Substitutions in a minibinder designed against a Rhizobium helix-hairpin-helix protein

The target was the helix-hairpin-helix domain-containing protein from Rhizobium sp. P32RR-XVIII.

Target sequence: MPRSSQSSMKTGQKDNRDPPVTSYLPGWVARALAANGIRRLAEAASMSDADLLKLPGIGKASVKLIRSASRKSRREHRGQTSGTTT

Starting minibinder sequence: SQELYDELAVEAVDIAEELLERYGEPRAAAALYAVGGALDQIAGDPDIGPMSRRRLRRRAIRALRRFIRRNRRSRNRRLVRRARRLLRRLLQ

Predicted structure:
């Protein structure tokens, strides 16, 4: 995706909008996801419960935490997007 | 069994989330997240070896006993009762 608004600053905020699994998840969940090649929270959140449960080391509690983390991340980045200063 | 450990892990995390979000008890919540993590690692690994299962189960028991001891006189009596029930099921 081209960066049409690179001159508007806050390029790092786009990186914050794609947080790694370590940002919002307990270490044991993040490690299990990383061991399965999943390093971004959005990647984990895009998977169905059934597909997540197939991953070694991921039980129902982990799935619950992944969903909670996704909601928290979206809430935080929605506010940052709305509060852009120029 | 796998289903039992899933149920107990979810219950531990549910208690932890209520402690953190409703009652503002992050240290108490952290103990229950540790319980949930150990149990979820068992539930999420159908090929888990007996030594690893035993180690994780003992870790969960230890963390849960510590939580119950530290929170015996907490205003959150319902959550402590749920934790005691979780421990009873885990010891069976």
């Amino acid at each position: 995706m081209p960066r049409s608004s690179q001159s508007s600053m806050k390029t790092g905020q786009k990186d914050n909008r794609d947080p790694p699994v370590t940002s919002y998840l307990p270490g044991w969940v993040a490690r299990a996801l990383a061991a399965n090649g999943i390093r971004r929270l959005a990647e984990a959140a895009s998977m169905s419960d059934a597909d997540l449960l197939k991953l070694p080391g991921i039980g129902k509690a982990s799935v619950k935490l992944i969903r909670s983390a996704s909601r928290k991340s979206r809430r935080e980045h929605r506010g940052q997007t709305s509060g852009t200063t120029t | 069994s796998q289903e039992l450990y899933d149920e107990l892990a979810v219950e531990a995390v549910d208690i932890a989330e209520e402690l953190l979000e409703r009652y503002g008890e992050p240290r108490a919540a952290a103990a229950l997240y540790a319980v949930g993590g150990a149990l979820d690692q068992i539930a999420g690994d159908p090929d888990i070896g007996p030594m690893s299962r035993r180690r994780l189960r003992r870790r969960a028991i230890r963390a849960l006993r510590r939580f119950i001891r530290r929170n015996r006189r907490s205003r959150n009596r319902r959550l402590v009762r749920r934790a005691r029930r979780l421990l009873r099921r885990l010891l069976q």

All structures and binding outcomes described here were predicted by computation, and none was measured experimentally.

The first variant, D14->F, showed greatly reduced predicted binding relative to the starting design. D14, in the binder's first helix, had formed a salt bridge with target K64. The phenylalanine still lay against that lysine but could not pair with its charge, which suggested that nonpolar contact was a poor substitute for a carboxylate at this position. The starting design remained the baseline.

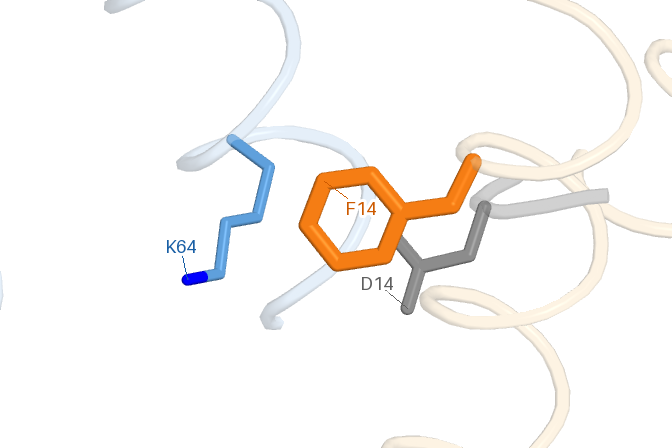
The D14->F mutation beside target K64, with the old side chain in gray, the new one in orange and the target in blue. Dashes in these pictures mark polar contacts in a single prediction; a bond that most other predictions lack is treated as absent in the text.

The double mutation G37->A/D40->I, in the binder's second helix, improved predicted binding. G37 had only grazed target W28, whereas the alanine reached target P26. D40 had been hydrogen bonded to the target backbone from G59 to S62 and to the S62 side chain. Isoleucine gave up this network for nonpolar contact with target A61 and L65, and the binder shifted. In the new pose, binder G44 lost its backbone hydrogen bond to target G57, but binder D6 gained contact with target G59 and a hydrogen bond to the backbone of target A61, while binder V10 reached target K64. The benefit could have come from either mutation or from both, and the pair was carried forward as the new baseline.

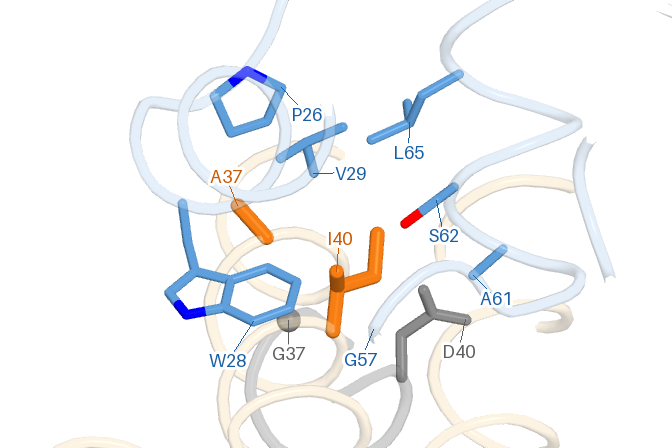
The G37->A/D40->I mutations, shown with target residues including P26, W28, A61 and L65.

With V10->A/I40->D, predicted binding fell sharply. In the baseline, V10 of the first helix had rested against target K60, A61 and K64, and I40 against target A61 and L65. The variant could not be placed reliably on the target, so its contacts were unknown. Trimming one hydrophobic side chain and making the other charged may have weakened the nonpolar cover around target A61, although their separate effects could not be resolved here.

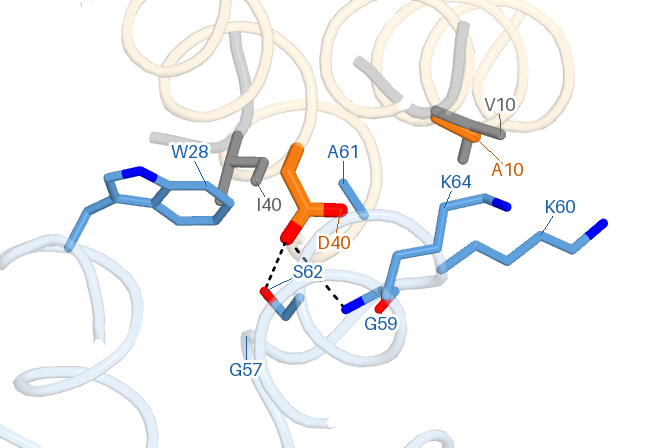
The V10->A/I40->D mutations, shown with target residues including W28, K60, A61 and K64.

The D6->Y variant underperformed the baseline in silico by a wide margin. D6, near the start of the first helix, had touched target G59 and K60 and hydrogen bonded to the backbone of target K60 and A61, where a loop runs into a helix. No dependable binding mode emerged with tyrosine. A short carboxylate is well suited to the exposed amide groups at the start of a helix, and a bulky, neutral ring probably could not reproduce that arrangement.

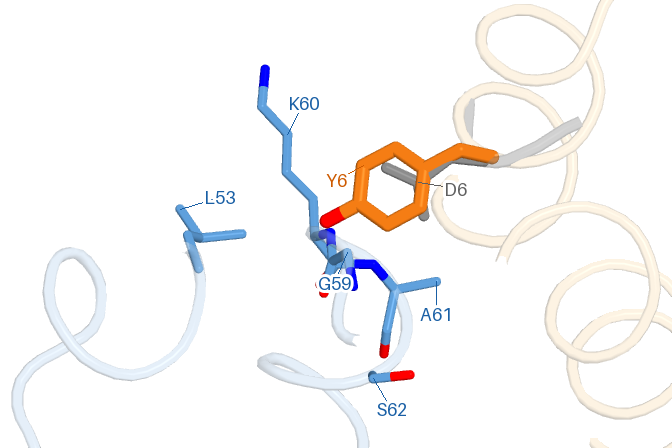
The D6->Y variant overlaid on the baseline pose, near target G59, K60, A61 and S62.

Shortening an acidic side chain in the first helix, E17->D, improved predicted binding. The aspartate kept both interactions of the glutamate, a hydrogen bond to target S68 and a salt bridge with target R71. One turn further along, binder E21 gained a salt bridge with the same arginine. The shorter, less flexible side chain may have held these partners at a lower entropic cost, or left R71 better placed to be shared. E17->D joined G37->A/D40->I in the baseline.

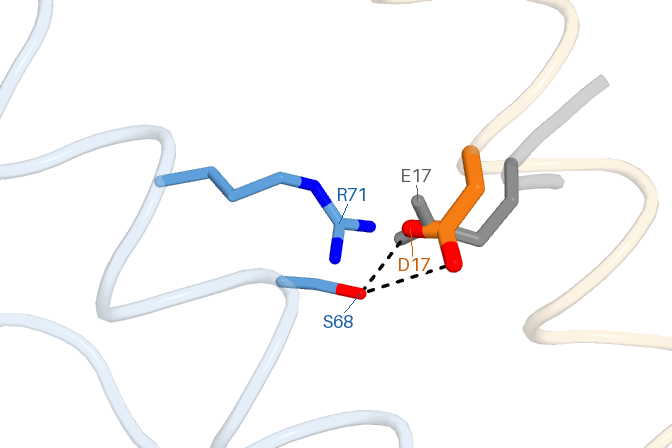
The E17->D mutation with target S68 and R71.

Predicted binding was essentially unchanged by V10->E. Like the valine, the glutamate lay against target K60, A61 and K64, and it added a salt bridge with K64, while binder D6 lost its packing against target K60. The methylene groups of glutamate apparently replaced the valine's nonpolar surface well enough, but the added charge pair brought no net benefit. Valine was retained.

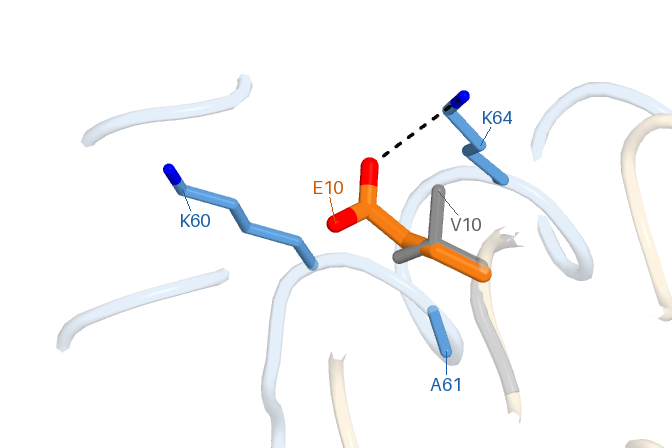
The V10->E mutation with target K60, A61 and K64.

The I40->W mutation caused a large reduction in predicted binding. In the current baseline, the isoleucine sat among target W28, A61 and L65, and with tryptophan in its place the position of the binder became uncertain. Hydrophobicity alone was evidently insufficient. The rigid indole was probably too large for a space that accommodated a compact, branched side chain.

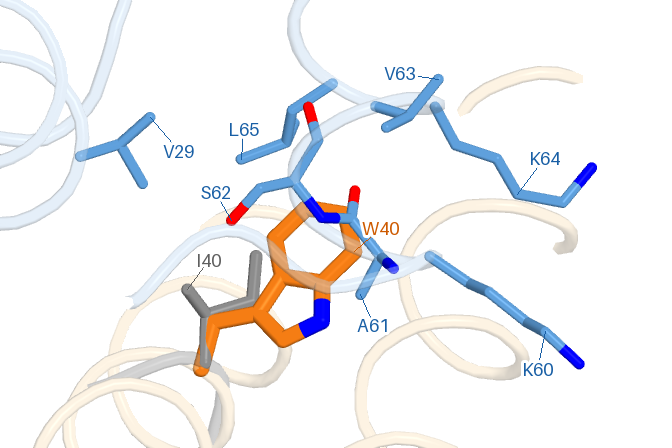
The I40->W variant overlaid on the baseline pose, among target residues including V29, A61, S62 and L65.

D17->A also underperformed markedly in silico. Alanine made only marginal contact with target S68, and both the hydrogen bond to that serine and the salt bridge with target R71 disappeared. Binder E21 additionally lost a salt bridge that it had made with target R75. Position 17 therefore seemed to need a polar group, though this variant did not distinguish the value of the hydrogen bond from that of the charge.

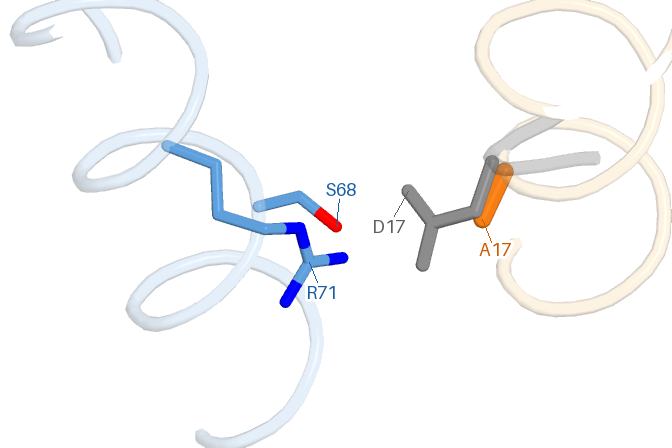
The D17->A mutation with target S68 and R71.

When V13->W/G44->F was introduced, predicted binding was strongly reduced. V13, in the first helix, had contacted target K64 and L65, and the tryptophan extended this contact to target A61. G44, in the second helix, had made only glancing contact with target W28 and G57, whereas the phenylalanine lay along target G57, I58 and G59. Meanwhile, binder D17 abandoned target S68 and R71 for a salt bridge with target K64, and binder E21 also lost R71. The added bulk thus appeared to gain local contact at the expense of the polar interactions further along the first helix.

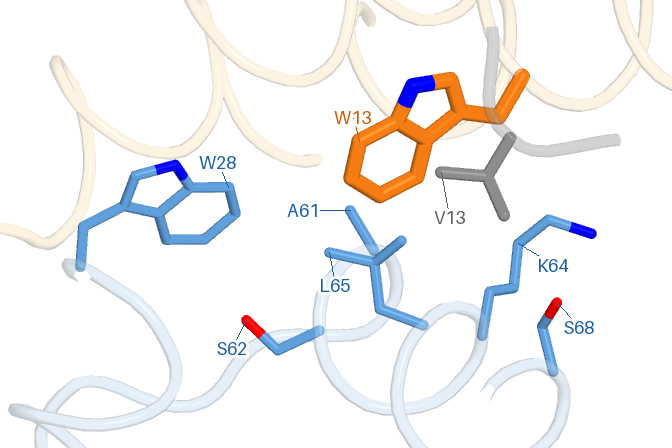
The V13->W mutation of the double variant, with target residues including A61, K64, L65 and S68.

On its own, G44->F left predicted binding about the same. The ring rested against target W28, G57 and G59, binder Y33 gained contact with target S68, and binder D45 formed a hydrogen bond with target W28. These additions gave no net advantage, and glycine was kept. The result did, however, implicate the tryptophan at position 13, alone or together with F44, in the preceding loss.

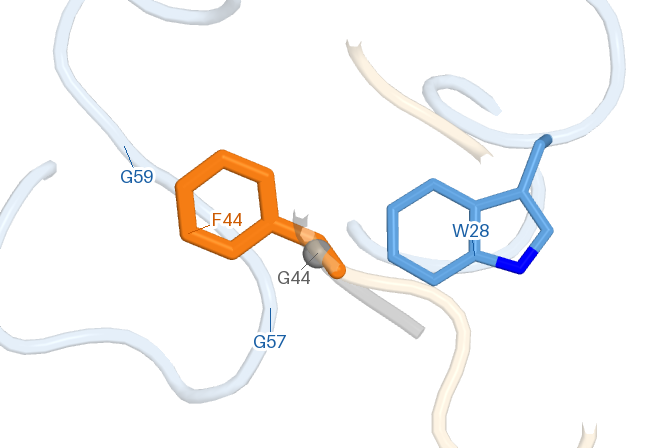
The G44->F mutation with target W28, G57 and G59.

The single reversion I40->D greatly reduced predicted binding. The aspartate lost the isoleucine's contacts with target W28 and L65 and rebuilt its original hydrogen bonds to the target segment from G59 to S62. The pose shifted as well: binder G44 regained its backbone hydrogen bond to target G57, binder A37 touched target W28, and binder D17 paired with target K64. In exchange, binder D6 lost its contact with target G59 and its hydrogen bond to target A61, and binder V10 parted from target K64.

Because A37 was still present, this variant isolated the value of isoleucine at position 40. The extensive hydrogen bonding of the aspartate may not have repaid the cost of stripping water from a charged group, and it came with a pose in which D6 and V10 were less fully engaged.

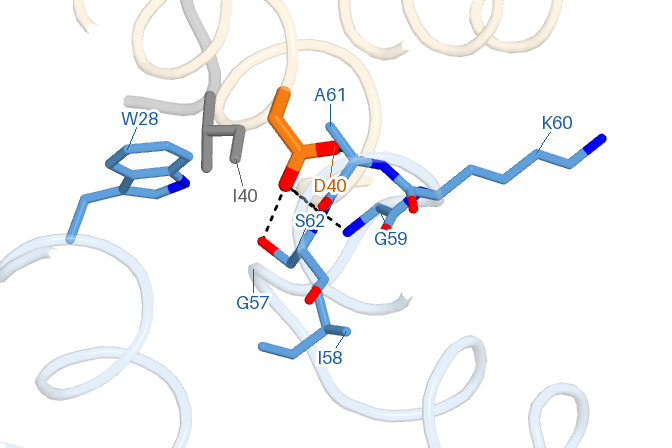
The I40->D mutation with target W28 and the target segment from G57 to S62.

Removing a charge through D17->N made little difference to predicted binding. Asparagine preserved the hydrogen bond to target S68, but the salt bridge with target R71 was lost, as was that between binder E21 and target R75. The alanine variant had lost the same salt bridges and the hydrogen bond too, so the comparison pointed to the bond with S68 as the more important interaction at this position. The baseline kept aspartate.

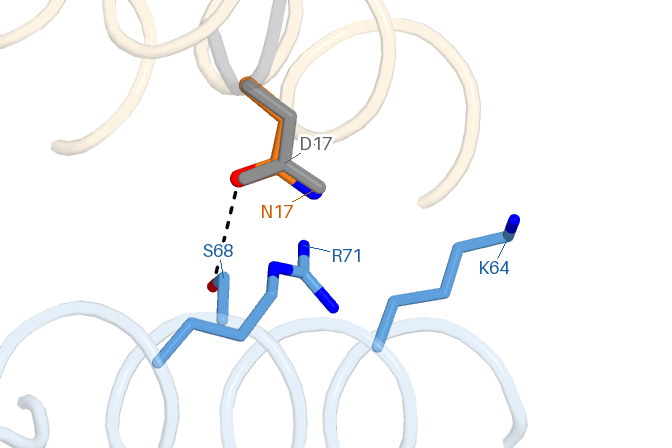
The D17->N mutation with target K64, S68 and R71.

The D6->E/D45->N variant fell far short of the baseline in silico. D6 had been hydrogen bonded to the backbone of target K60 and A61, and D45, in the loop after the binder's second helix, had leaned against target W28. The prediction did not settle on a trustworthy complex. A longer side chain at position 6 may have misplaced the carboxylate, consistent with the close geometric fit suggested by D6->Y, but a contribution from the loop mutation could not be excluded.

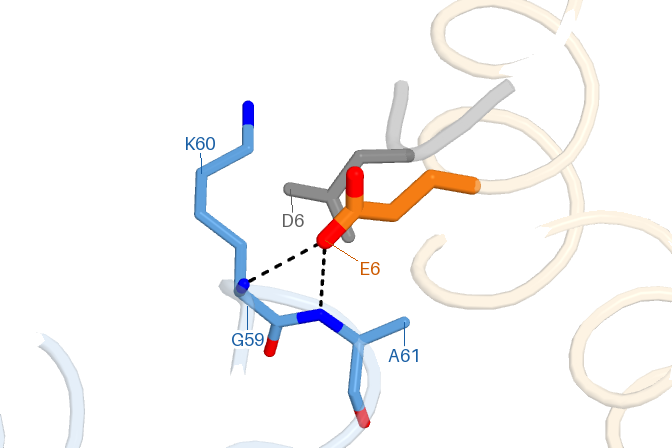
The D6->E mutation of the double variant, with target G59, K60 and A61.

Predicted binding dropped steeply with V13->A. The valine had nestled against target K64 and L65, and without its two methyl groups the binder had no well-defined placement. Alanine probably left this nonpolar surface poorly covered. Taken with the tryptophan-containing variant, the result suggested that position 13 called for a hydrophobic side chain of moderate size.

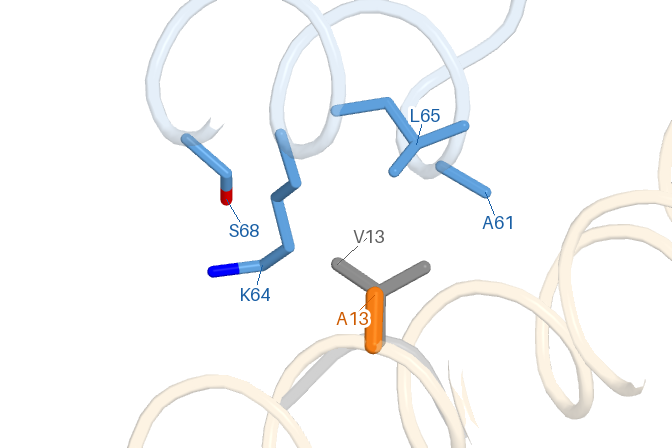
The V13->A variant overlaid on the baseline pose, near target A61, K64, L65 and S68.

Combining V10->E/D17->E reduced predicted binding. E10 behaved as before, keeping the contacts with target K60, A61 and K64 and adding a salt bridge with K64, while binder D6 again lost its packing against target K60. E17 retained the interactions with target S68 and R71, and binder Y33 gained a hydrogen bond to S68. These contacts did not account for the decline. Since V10->E alone had been neutral and E17->D beneficial, the longer side chain at position 17 was the likelier cause.

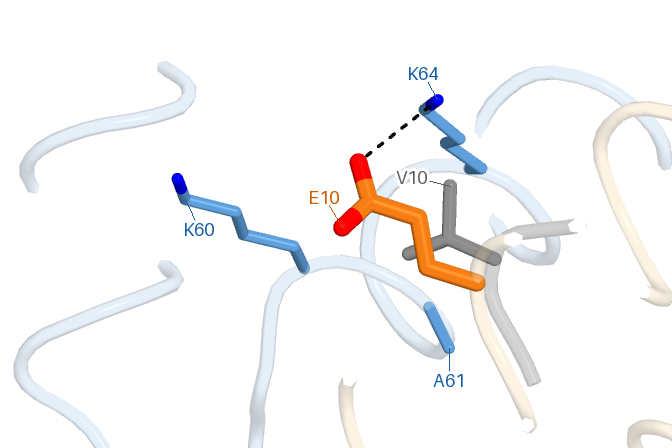
The V10->E mutation of the double variant, with target K60, A61 and K64.

The small substitution G44->A produced a large reduction in predicted binding. Glycine had only brushed target W28 and G57, and alanine made firmer contact with W28, with no other changes evident. The contacts left this result unexplained. A simple lack of room was unconvincing, because the much larger phenylalanine had been tolerated at the same position.

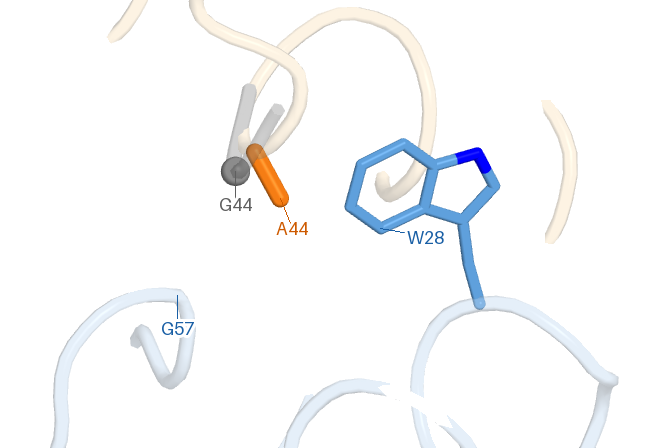
The G44->A mutation with target W28 and G57.

The E21->A/G44->A variant underperformed severely in silico. E21, late in the first helix, had lain against target R71 and formed salt bridges with both target R71 and R75, which alanine cannot do. No reliable arrangement of the two proteins was obtained. As G44->A had already been strongly detrimental by itself, the cost of removing the glutamate could not be judged from this pair.

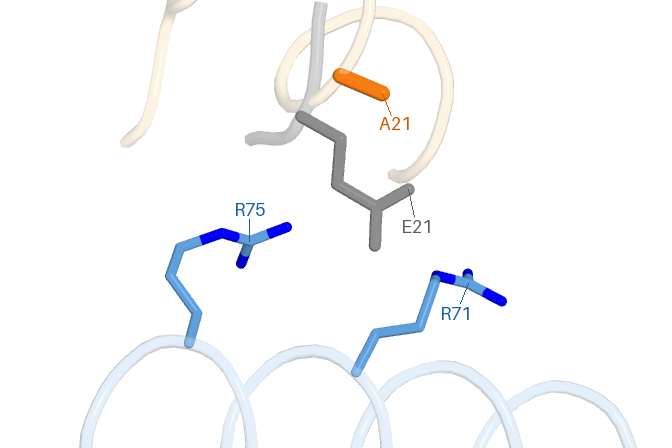
The E21->A mutation of the double variant, with target R71 and R75.

Reversing the charge with E21->K greatly reduced predicted binding. The salt bridges with target R71 and R75 were lost, and the lysine placed a positive charge close to R71. Repulsion, added to the loss of attraction, was the likely explanation, in keeping with a preference for an acidic residue opposite these arginines.

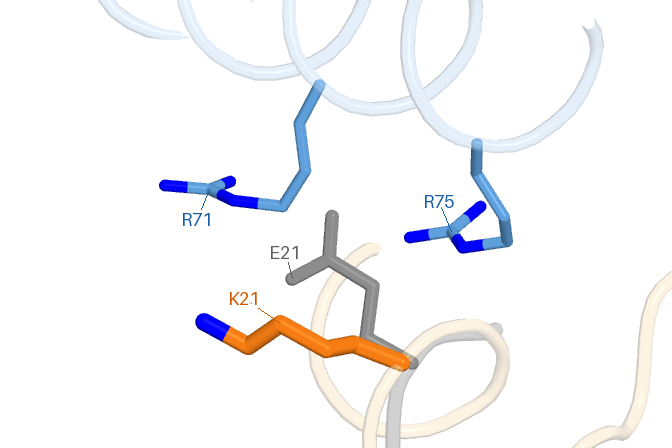
The E21->K mutation with target R71 and R75.

The best design overall was therefore the baseline carrying E17->D/G37->A/D40->I. It far outperformed the starting design in silico, and its interface was predicted with confidence.

Final minibinder sequence: SQELYDELAVEAVDIADELLERYGEPRAAAALYAVGAALIQIAGDPDIGPMSRRRLRRRAIRALRRFIRRNRRSRNRRLVRRARRLLRRLLQ

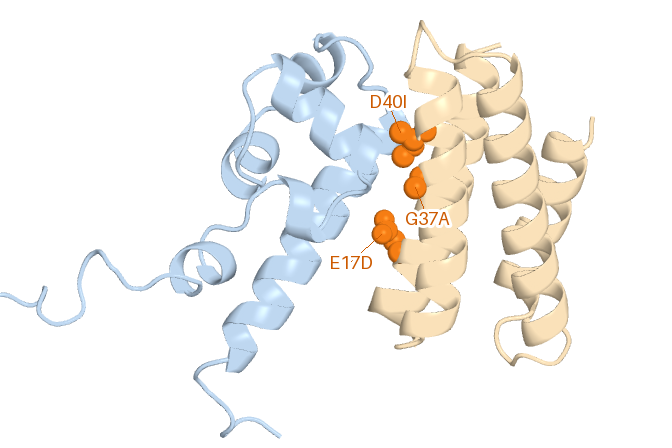
The final complex, with the target in pale blue, the binder in pale orange and the side chains that differ from the start as orange spheres.

Taken together, the predictions favored a compact hydrophobic center on this target. Binder I40 covered target W28, A61 and L65, and binder V13 covered target K64 and L65, with both positions appearing to need a medium-sized, branched side chain. Binder V10 lay alongside and could be exchanged for glutamate, which kept the same contacts. Around this center, binder Y33 touched target L65, binder A37 touched target P26, and binder Q41 and D45 touched target W28, although none of these was varied alone.

Along the binder's first helix, the predictions favored polar side chains matched to particular partners: aspartate at position 6 for the backbone of target K60 and A61, an acid at 14 for target K64, a short hydrogen-bonding residue such as aspartate or asparagine at 17 for target S68, and an acid at 21 for target R71 and R75. They argued against aromatic residues at 6 and 14, tryptophan or aspartate at 40, probably tryptophan at 13, alanine at 13, 17 or 44, and a positive charge at 21. Extra contacts were not in themselves an advantage, and the favored design was one in which a closely fitted nonpolar center left the surrounding polar interactions in place.